# Side-chain substitutions in a minibinder against a MerR family regulator

The target is a MerR family transcriptional regulator from Thiotrichaceae, possibly a single domain of it.

Target sequence: MNTKVTTIVVGSILEEGPTLNLAELCQHCQTPAEFIISLVDQGVIAPVEGSSTRKWQFHQSALIRTDKALRLRQDLGINLSGIALSLELLDEIDNLKRELNELRHFAQL

Starting binder: DEEEEERERKRREFREAAEEIFEGTEERIRERAEERAEEAIGGDEEEREEFIERLMRYFVREMRRVLDEQIELFIREQ

In silico complex, binder last:
């Protein structure tokens, strides 16, 4: 997961906020509810509570994951299943960054 | 001079090691995509191959960007 360093700005780790309902998530991500519902159906994000779409509550992390999904859809032009797989593969990009960073530091010694 | 030769040698060694890591990452991504393509998208073999090709093109480009940035940082820090 490529979490931005900016989440620790002002000396705090990722700021925990209250949960978001479906309407709030849609507003923040500027996307129709149908897309968010599809992400839930695919298991890309999950509500932390609620038995129906009107009752759904999401943790703040769902914003970040939804933004990544939207960006992947735009960049790859792929369906939801491809987006879900691509989000899993982003962990490999993060791993690559870490390995190269370690190599760079050791090579400088 | 001797100092510049040492910096160039370190650059070459860094690039070679970084390329090995890059290739390992590329292989892992391809293997996962191939394993998951039938589950993820279904479709016939041609559709799955096209999906894998598009996905690999995207991720290899992102990986190249990451590698180029690290090489630039290495040179700058010398």
């Amino acid at each position: 997961m490529n979490t931005k360093v900016t989440t620790i700005v002002v000396g705090s780790i990722l700021e925990e906020g209250p949960t978001l309902n479906l309407a709030e998530l849609c507003q923040h991500c500027q996307t129709p509810a149908e897309f968010i519902i599809s992400l839930v159906d695919q298991g890309v994000i999950a509500p932390v509570e609620g038995s129906s779409t009107r009752k759904w509550q999401f943790h703040q992390s769902a914003l970040i994951r939804t933004d990544k999904a939207l960006r992947l859809r735009q960049d790859l032009g792929i369906n939801l299943s491809g987006i879900a797989l691509s989000l899993e593969l982003l962990d490999e990009i993060d791993n690559l960054k870490r390995e190269l960073n370690e190599l760079r530091h050791f090579a400088q010694l | 001079d001797e100092e510049e030769e040492e910096r160039e040698r370190k650059r070459r060694e860094f690039r070679e090691a970084a390329e090995e890591i890059f290739e390992g990452t590329e292989e892992r991504i391809r293997e996962r995509a191939e394993e998951r393509a039938e589950e993820a998208i279904g479709g016939d073999e041609e559709e799955r191959e096209e999906f894998i090709e598009r996905l690999m093109r995207y991720f290899v480009r992102e990986m190249r960007r990451v590698l180029d940035e690290q090489i630039e940082l290495f040179i700058r820090e010398q």

All structures and outcomes described here are computational predictions, and none is an experimental measurement.

## 1. R32F/M63N

The binder mutant R32F/M63N comes out far behind the starting design in the prediction. On binder helix 1, phenylalanine keeps R32's contact with target L89 but can only rest against target E92, where arginine forms a salt bridge. On helix 2, M63 lies against target I93 and L96, whereas the shorter, polar asparagine reaches only L96. Either loss could be responsible, and the starting design remains the incumbent.

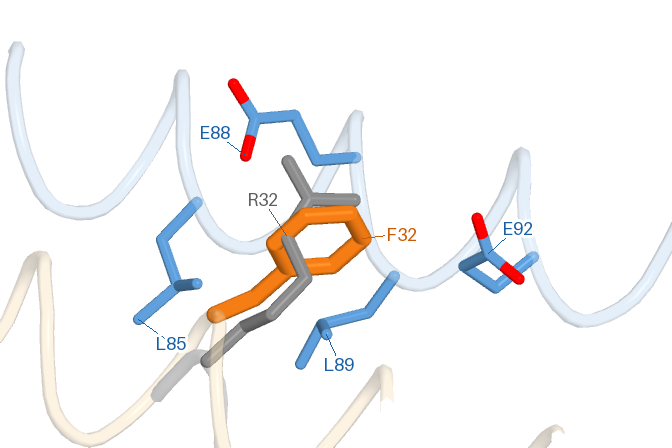
R32F near target L85, E88, L89 and E92, with the old side chain in gray, the new one in orange and target residues in blue. Only one of the repeated predictions is pictured each time, with dashes for its possible hydrogen bonds; only those that persist from model to model count as bonds in the text.

## 2. A17M/Q70Y

Predicted affinity is essentially unchanged by A17M/Q70Y. Methionine on helix 1 meets target L103, just as alanine does. On helix 2, tyrosine gives up Q70's hydrogen bond to target R104, retains L100 and spreads onto K97 and N101. The added bulk brings no net benefit and is not kept.

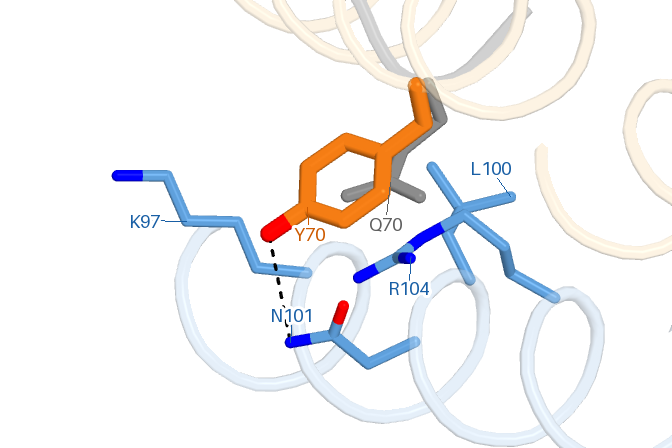
Q70Y with target K97, L100, N101 and R104.

## 3. R28L/R36Q

R28L/R36Q comes out level with the incumbent, which stays. On helix 1, leucine replaces R28's salt bridges to target E92 and E99 with simple packing on E92. Glutamine preserves R36's contact with target L85 but not its bridge to E88. These ion pairs seem dispensable, perhaps because water competes for exposed charges.

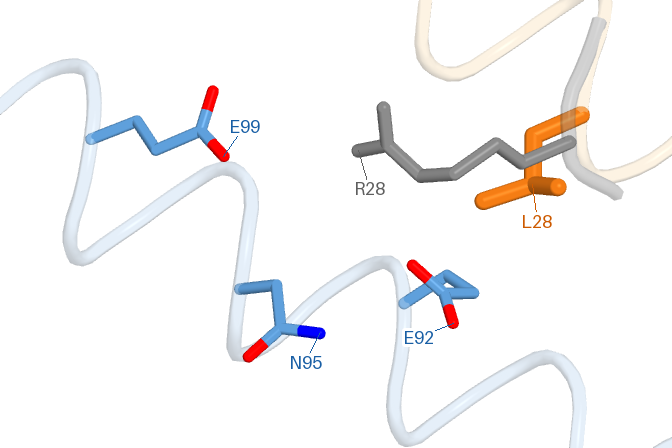
R28L beside target E92, N95 and E99.

## 4. R36F

R36F makes no appreciable difference to predicted affinity and is set aside. The ring forfeits the salt bridge to target E88 and covers S81 and G82 as well as L85, while binder R32 loses its bridge to target E92. New packing may balance the lost charge pairing.

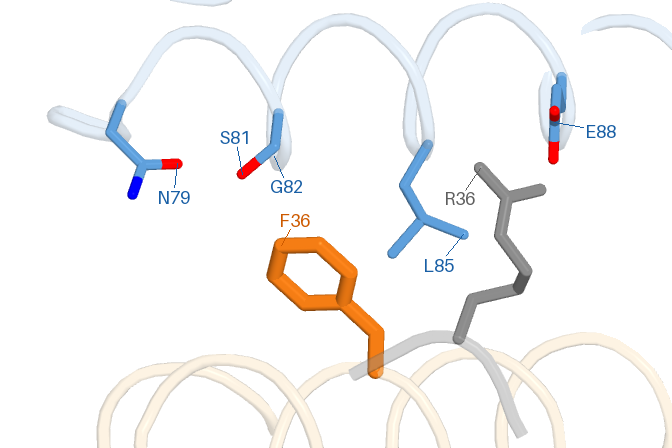
R36F among target N79, S81, G82, L85 and E88.

## 5. Q70A

With Q70A, the prediction again matches the incumbent, so glutamine stays. Alanine still touches target L100 but cannot hydrogen-bond to R104. As with tyrosine at this position, that bond appears to contribute little.

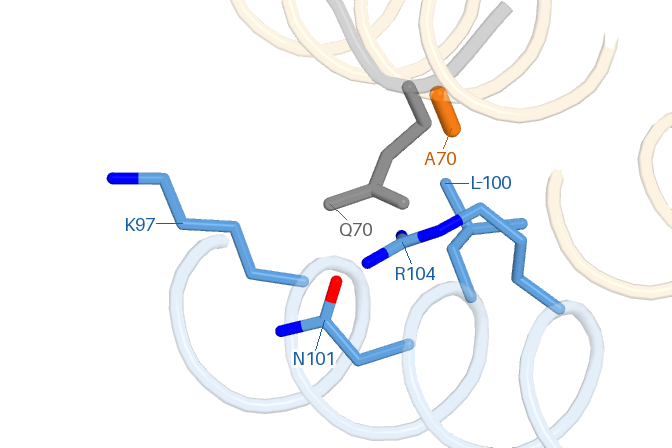
Q70A facing target K97, L100, N101 and R104.

## 6. F22W

F22W is neither ahead nor behind in the prediction and is not adopted. Both rings only graze target L96 from helix 1, so the larger one apparently finds no additional surface to bury.

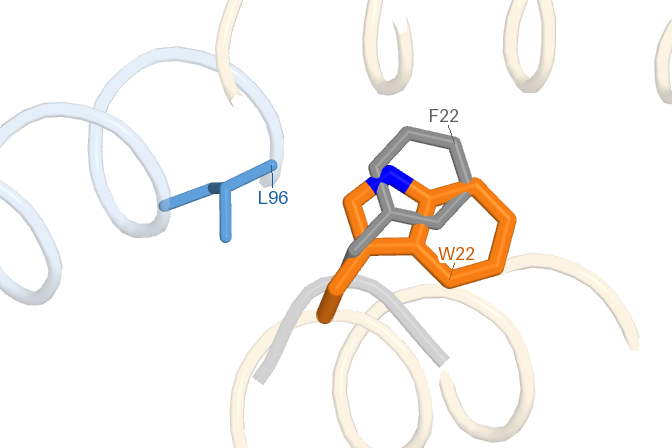
F22W and target L96.

## 7. F22H/R54Q

For F22H/R54Q, predicted affinity is about the same, and the incumbent holds. Histidine is as marginal to target L96 as phenylalanine. R54, on helix 2, only brushes target L76, G77 and I78, whereas glutamine forms a hydrogen bond to the L76 backbone. Elsewhere, binder R28 loses its bridge to target E99, and binder L67 leaves target L100.

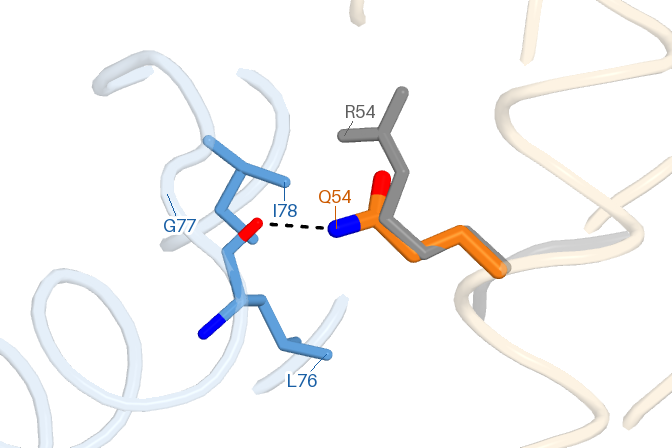
R54Q next to target L76, G77 and I78.

## 8. F74Y

F74Y leaves predicted affinity where it was and is not retained. Near the end of helix 2, either ring lies against target R104, A107 and Q108. The backbone hydrogen bond to Q108 disappears, and the new hydroxyl finds no partner on the target.

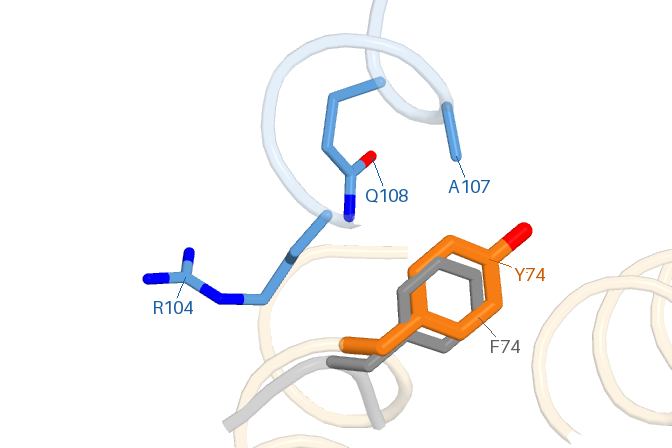
F74Y against target R104, A107 and Q108.

## 9. R54Q

On its own, R54Q comes out ahead in the prediction and becomes the incumbent. In place of arginine's glancing contact, glutamine both packs against target L76 and hydrogen-bonds to its backbone. Binder Y58 also gains a hydrogen bond to target D75. The shorter, neutral amide seems better matched to this helix end, which suggests that F22H offsets its benefit in mutant 7.

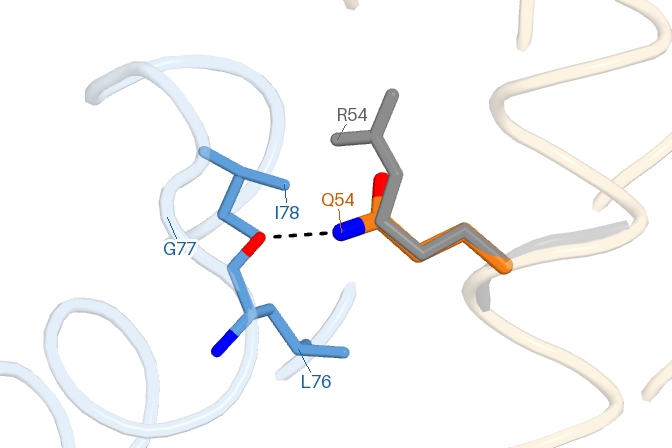
R54Q alongside target L76, G77 and I78.

## 10. L55V

Predicted affinity is lower with L55V, so leucine stays. In the incumbent, this helix 2 residue lightly touches target L76, L85, S86 and L89, but valine only skims L89. Helix 1 also loses contacts with target L85, E92 and E99. Leucine may fill space that helps seat both helices, although its direct contacts are light.

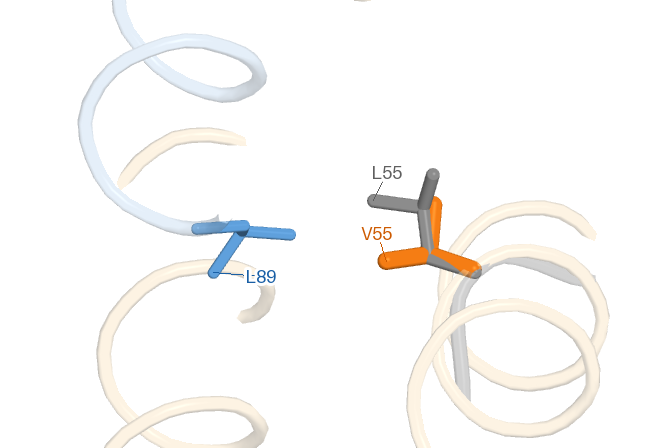
L55V near target L89, with the old binder superimposed on the new pose.

## 11. R32E

R32E falls behind the incumbent in the prediction and is discarded. Both side chains pack against target L89, and R32 has no salt bridge to lose in the current model. The likely cost is placing a negative charge near target E88 and E92. The hydrogen bond from binder Y58 to target D75 is also lost.

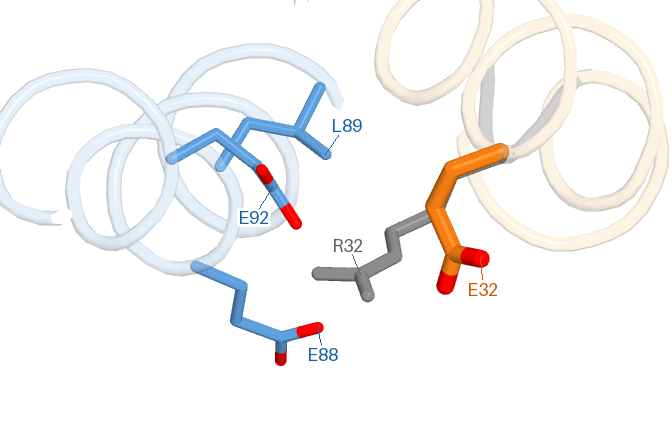
R32E with target E88, L89 and E92.

## 12. I29H/L73Y

I29H/L73Y has much lower predicted affinity and is dropped. On helix 1, histidine retains isoleucine's contacts with target L89 and E92 and adds a hydrogen bond to the L89 backbone. On helix 2, tyrosine meets target R104 as leucine does. However, binder T25 leaves target E92 and L96, and binder I21 leaves target L103. A polar ring at 29 may unsettle helix 1, though L73Y cannot be excluded as the cause.

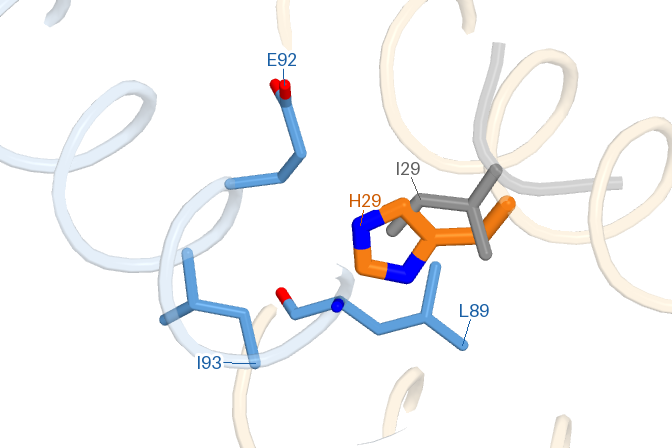
I29H beside target L89, E92 and I93.

## 13. I29L

I29L raises predicted affinity, and the mutant takes over as incumbent, carrying Q54 with it. Leucine touches the same target residues as isoleucine, L89 and E92, so its own contacts do not explain the gain. Binder L55 now packs against target L89, while binder T25 and R28 lose packing on target E92. Moving the side-chain branch outward may allow a better fit around L89.

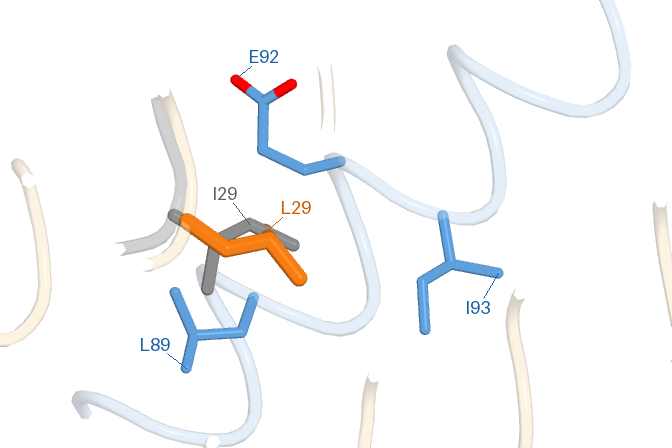
I29L against target L89, E92 and I93.

## 14. L29Y/R36S

The prediction puts L29Y/R36S far behind, and the incumbent stands. Tyrosine keeps target L89 but loses E92, while serine keeps target L85 without R36's bridge to E88. Helix 1 contacts also shift, with binder T25 leaving target L96 and binder I21 leaving target L103. Since position 36 tolerates glutamine and phenylalanine, the bulky ring at 29 is the likelier cause, though it is not tested alone.

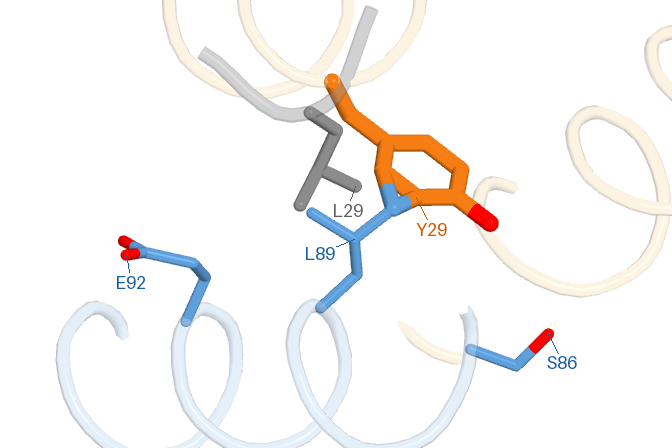
L29Y near target S86, L89 and E92.

## 15. R28F/M63T

Predicted affinity is far lower for R28F/M63T, which is also rejected. Phenylalanine rests on target E92 in place of R28's bridges to E92 and E99. Threonine, like asparagine in mutant 1, keeps target L96 but loses I93. Mutant 3 tolerates losing the same bridges, so suspicion falls on shortening M63, although neither substitution is isolated.

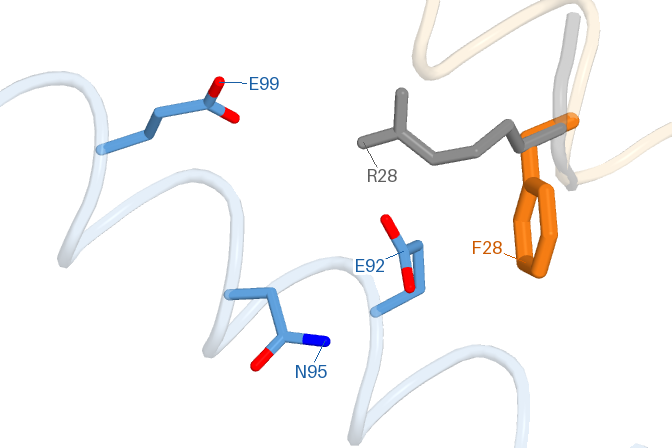
R28F with target E92, N95 and E99.

## 16. F14Y

F14Y draws level with the incumbent in the prediction without replacing it. Early in helix 1, tyrosine preserves the packing on target L103 and R104 and adds a hydrogen bond to the L100 backbone. The loss of binder E77's hydrogen bond to target Q108, and of binder I21's contact with target L103, may cancel any gain.

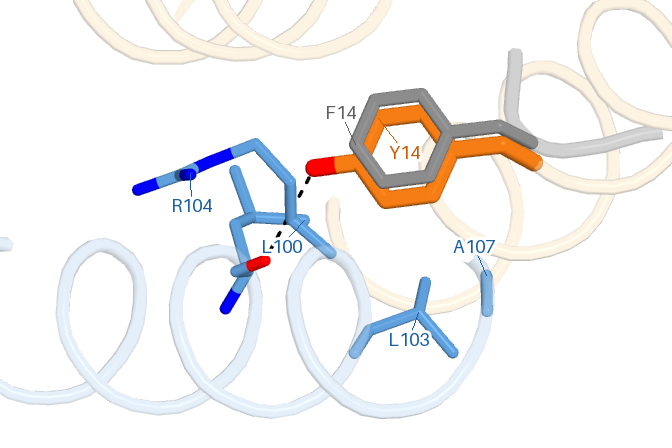
F14Y among target L100, L103, R104 and A107.

## 17. A40V/F59H

A40V/F59H moves ahead in the prediction and becomes the incumbent. On helix 1, valine keeps alanine's backbone hydrogen bond to target N79 and extends its packing from S81 to G82 and L85. On helix 2, histidine gives up F59's contact with target L72, retains S86, L89, L90 and I93, and hydrogen-bonds to S86. Binder L29 also reaches target I93. Fuller packing and a polar partner for the serine are both plausible contributors, but their effects cannot be separated.

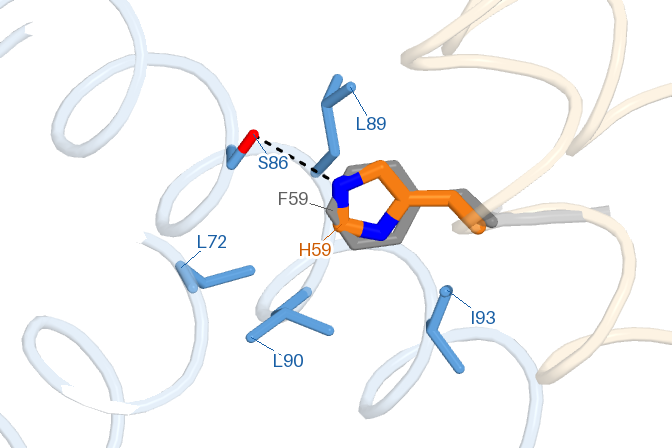
F59H surrounded by target L72, S86, L89, L90 and I93.

## 18. Q70A

On this background, Q70A has no clear effect on predicted affinity, and the incumbent is retained. As in mutant 5, alanine keeps target L100 and loses the hydrogen bond to R104, supporting the view that this position is permissive.

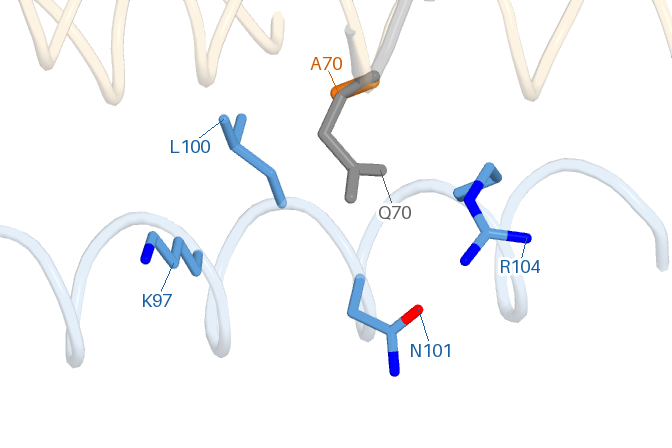
Q70A near target K97, L100, N101 and R104.

## What the target wants from a binder

The best design is mutant 17, which carries I29L/A40V/R54Q/F59H. It comes out far ahead of the starting design in the prediction, with a confidently modelled interface.

Final binder: DEEEEERERKRREFREAAEEIFEGTEERLRERAEERAEEVIGGDEEEREEFIEQLMRYHVREMRRVLDEQIELFIREQ

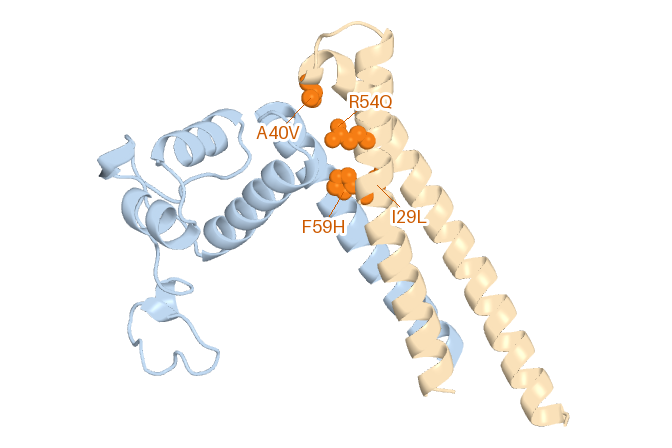
The final complex, with the target in pale blue, the binder in pale orange and side chains that differ from the start as orange spheres.

The predictions favor closely fitted, mostly nonpolar side chains along the target's helical stripe of L85, L89, I93 and L96. In the binder, that means leucine at 29 and 55 and probably a long hydrophobic residue such as methionine at 63. Binder F14, I21 and F74 continue the packing over target L100, L103, R104 and A107, and tyrosine serves about equally at 14 or 74.

Polar groups are favored at particular sites. Glutamine at binder position 54 engages the backbone of target L76, with binder Y58 bonding to target D75 nearby. Histidine at 59, facing target S86, and valine at 40, over target S81, G82 and L85, are supported only as a pair. Arginine suits position 32, near target E88 and E92, whereas the salt bridges from binder positions 28 and 36 and the hydrogen bond from 70 appear optional.

The predictions argue against a negative charge at binder position 32 and a smaller side chain at 55. On the evidence of double mutants alone, they also disfavor aromatic rings at 29 and short polar residues at 63.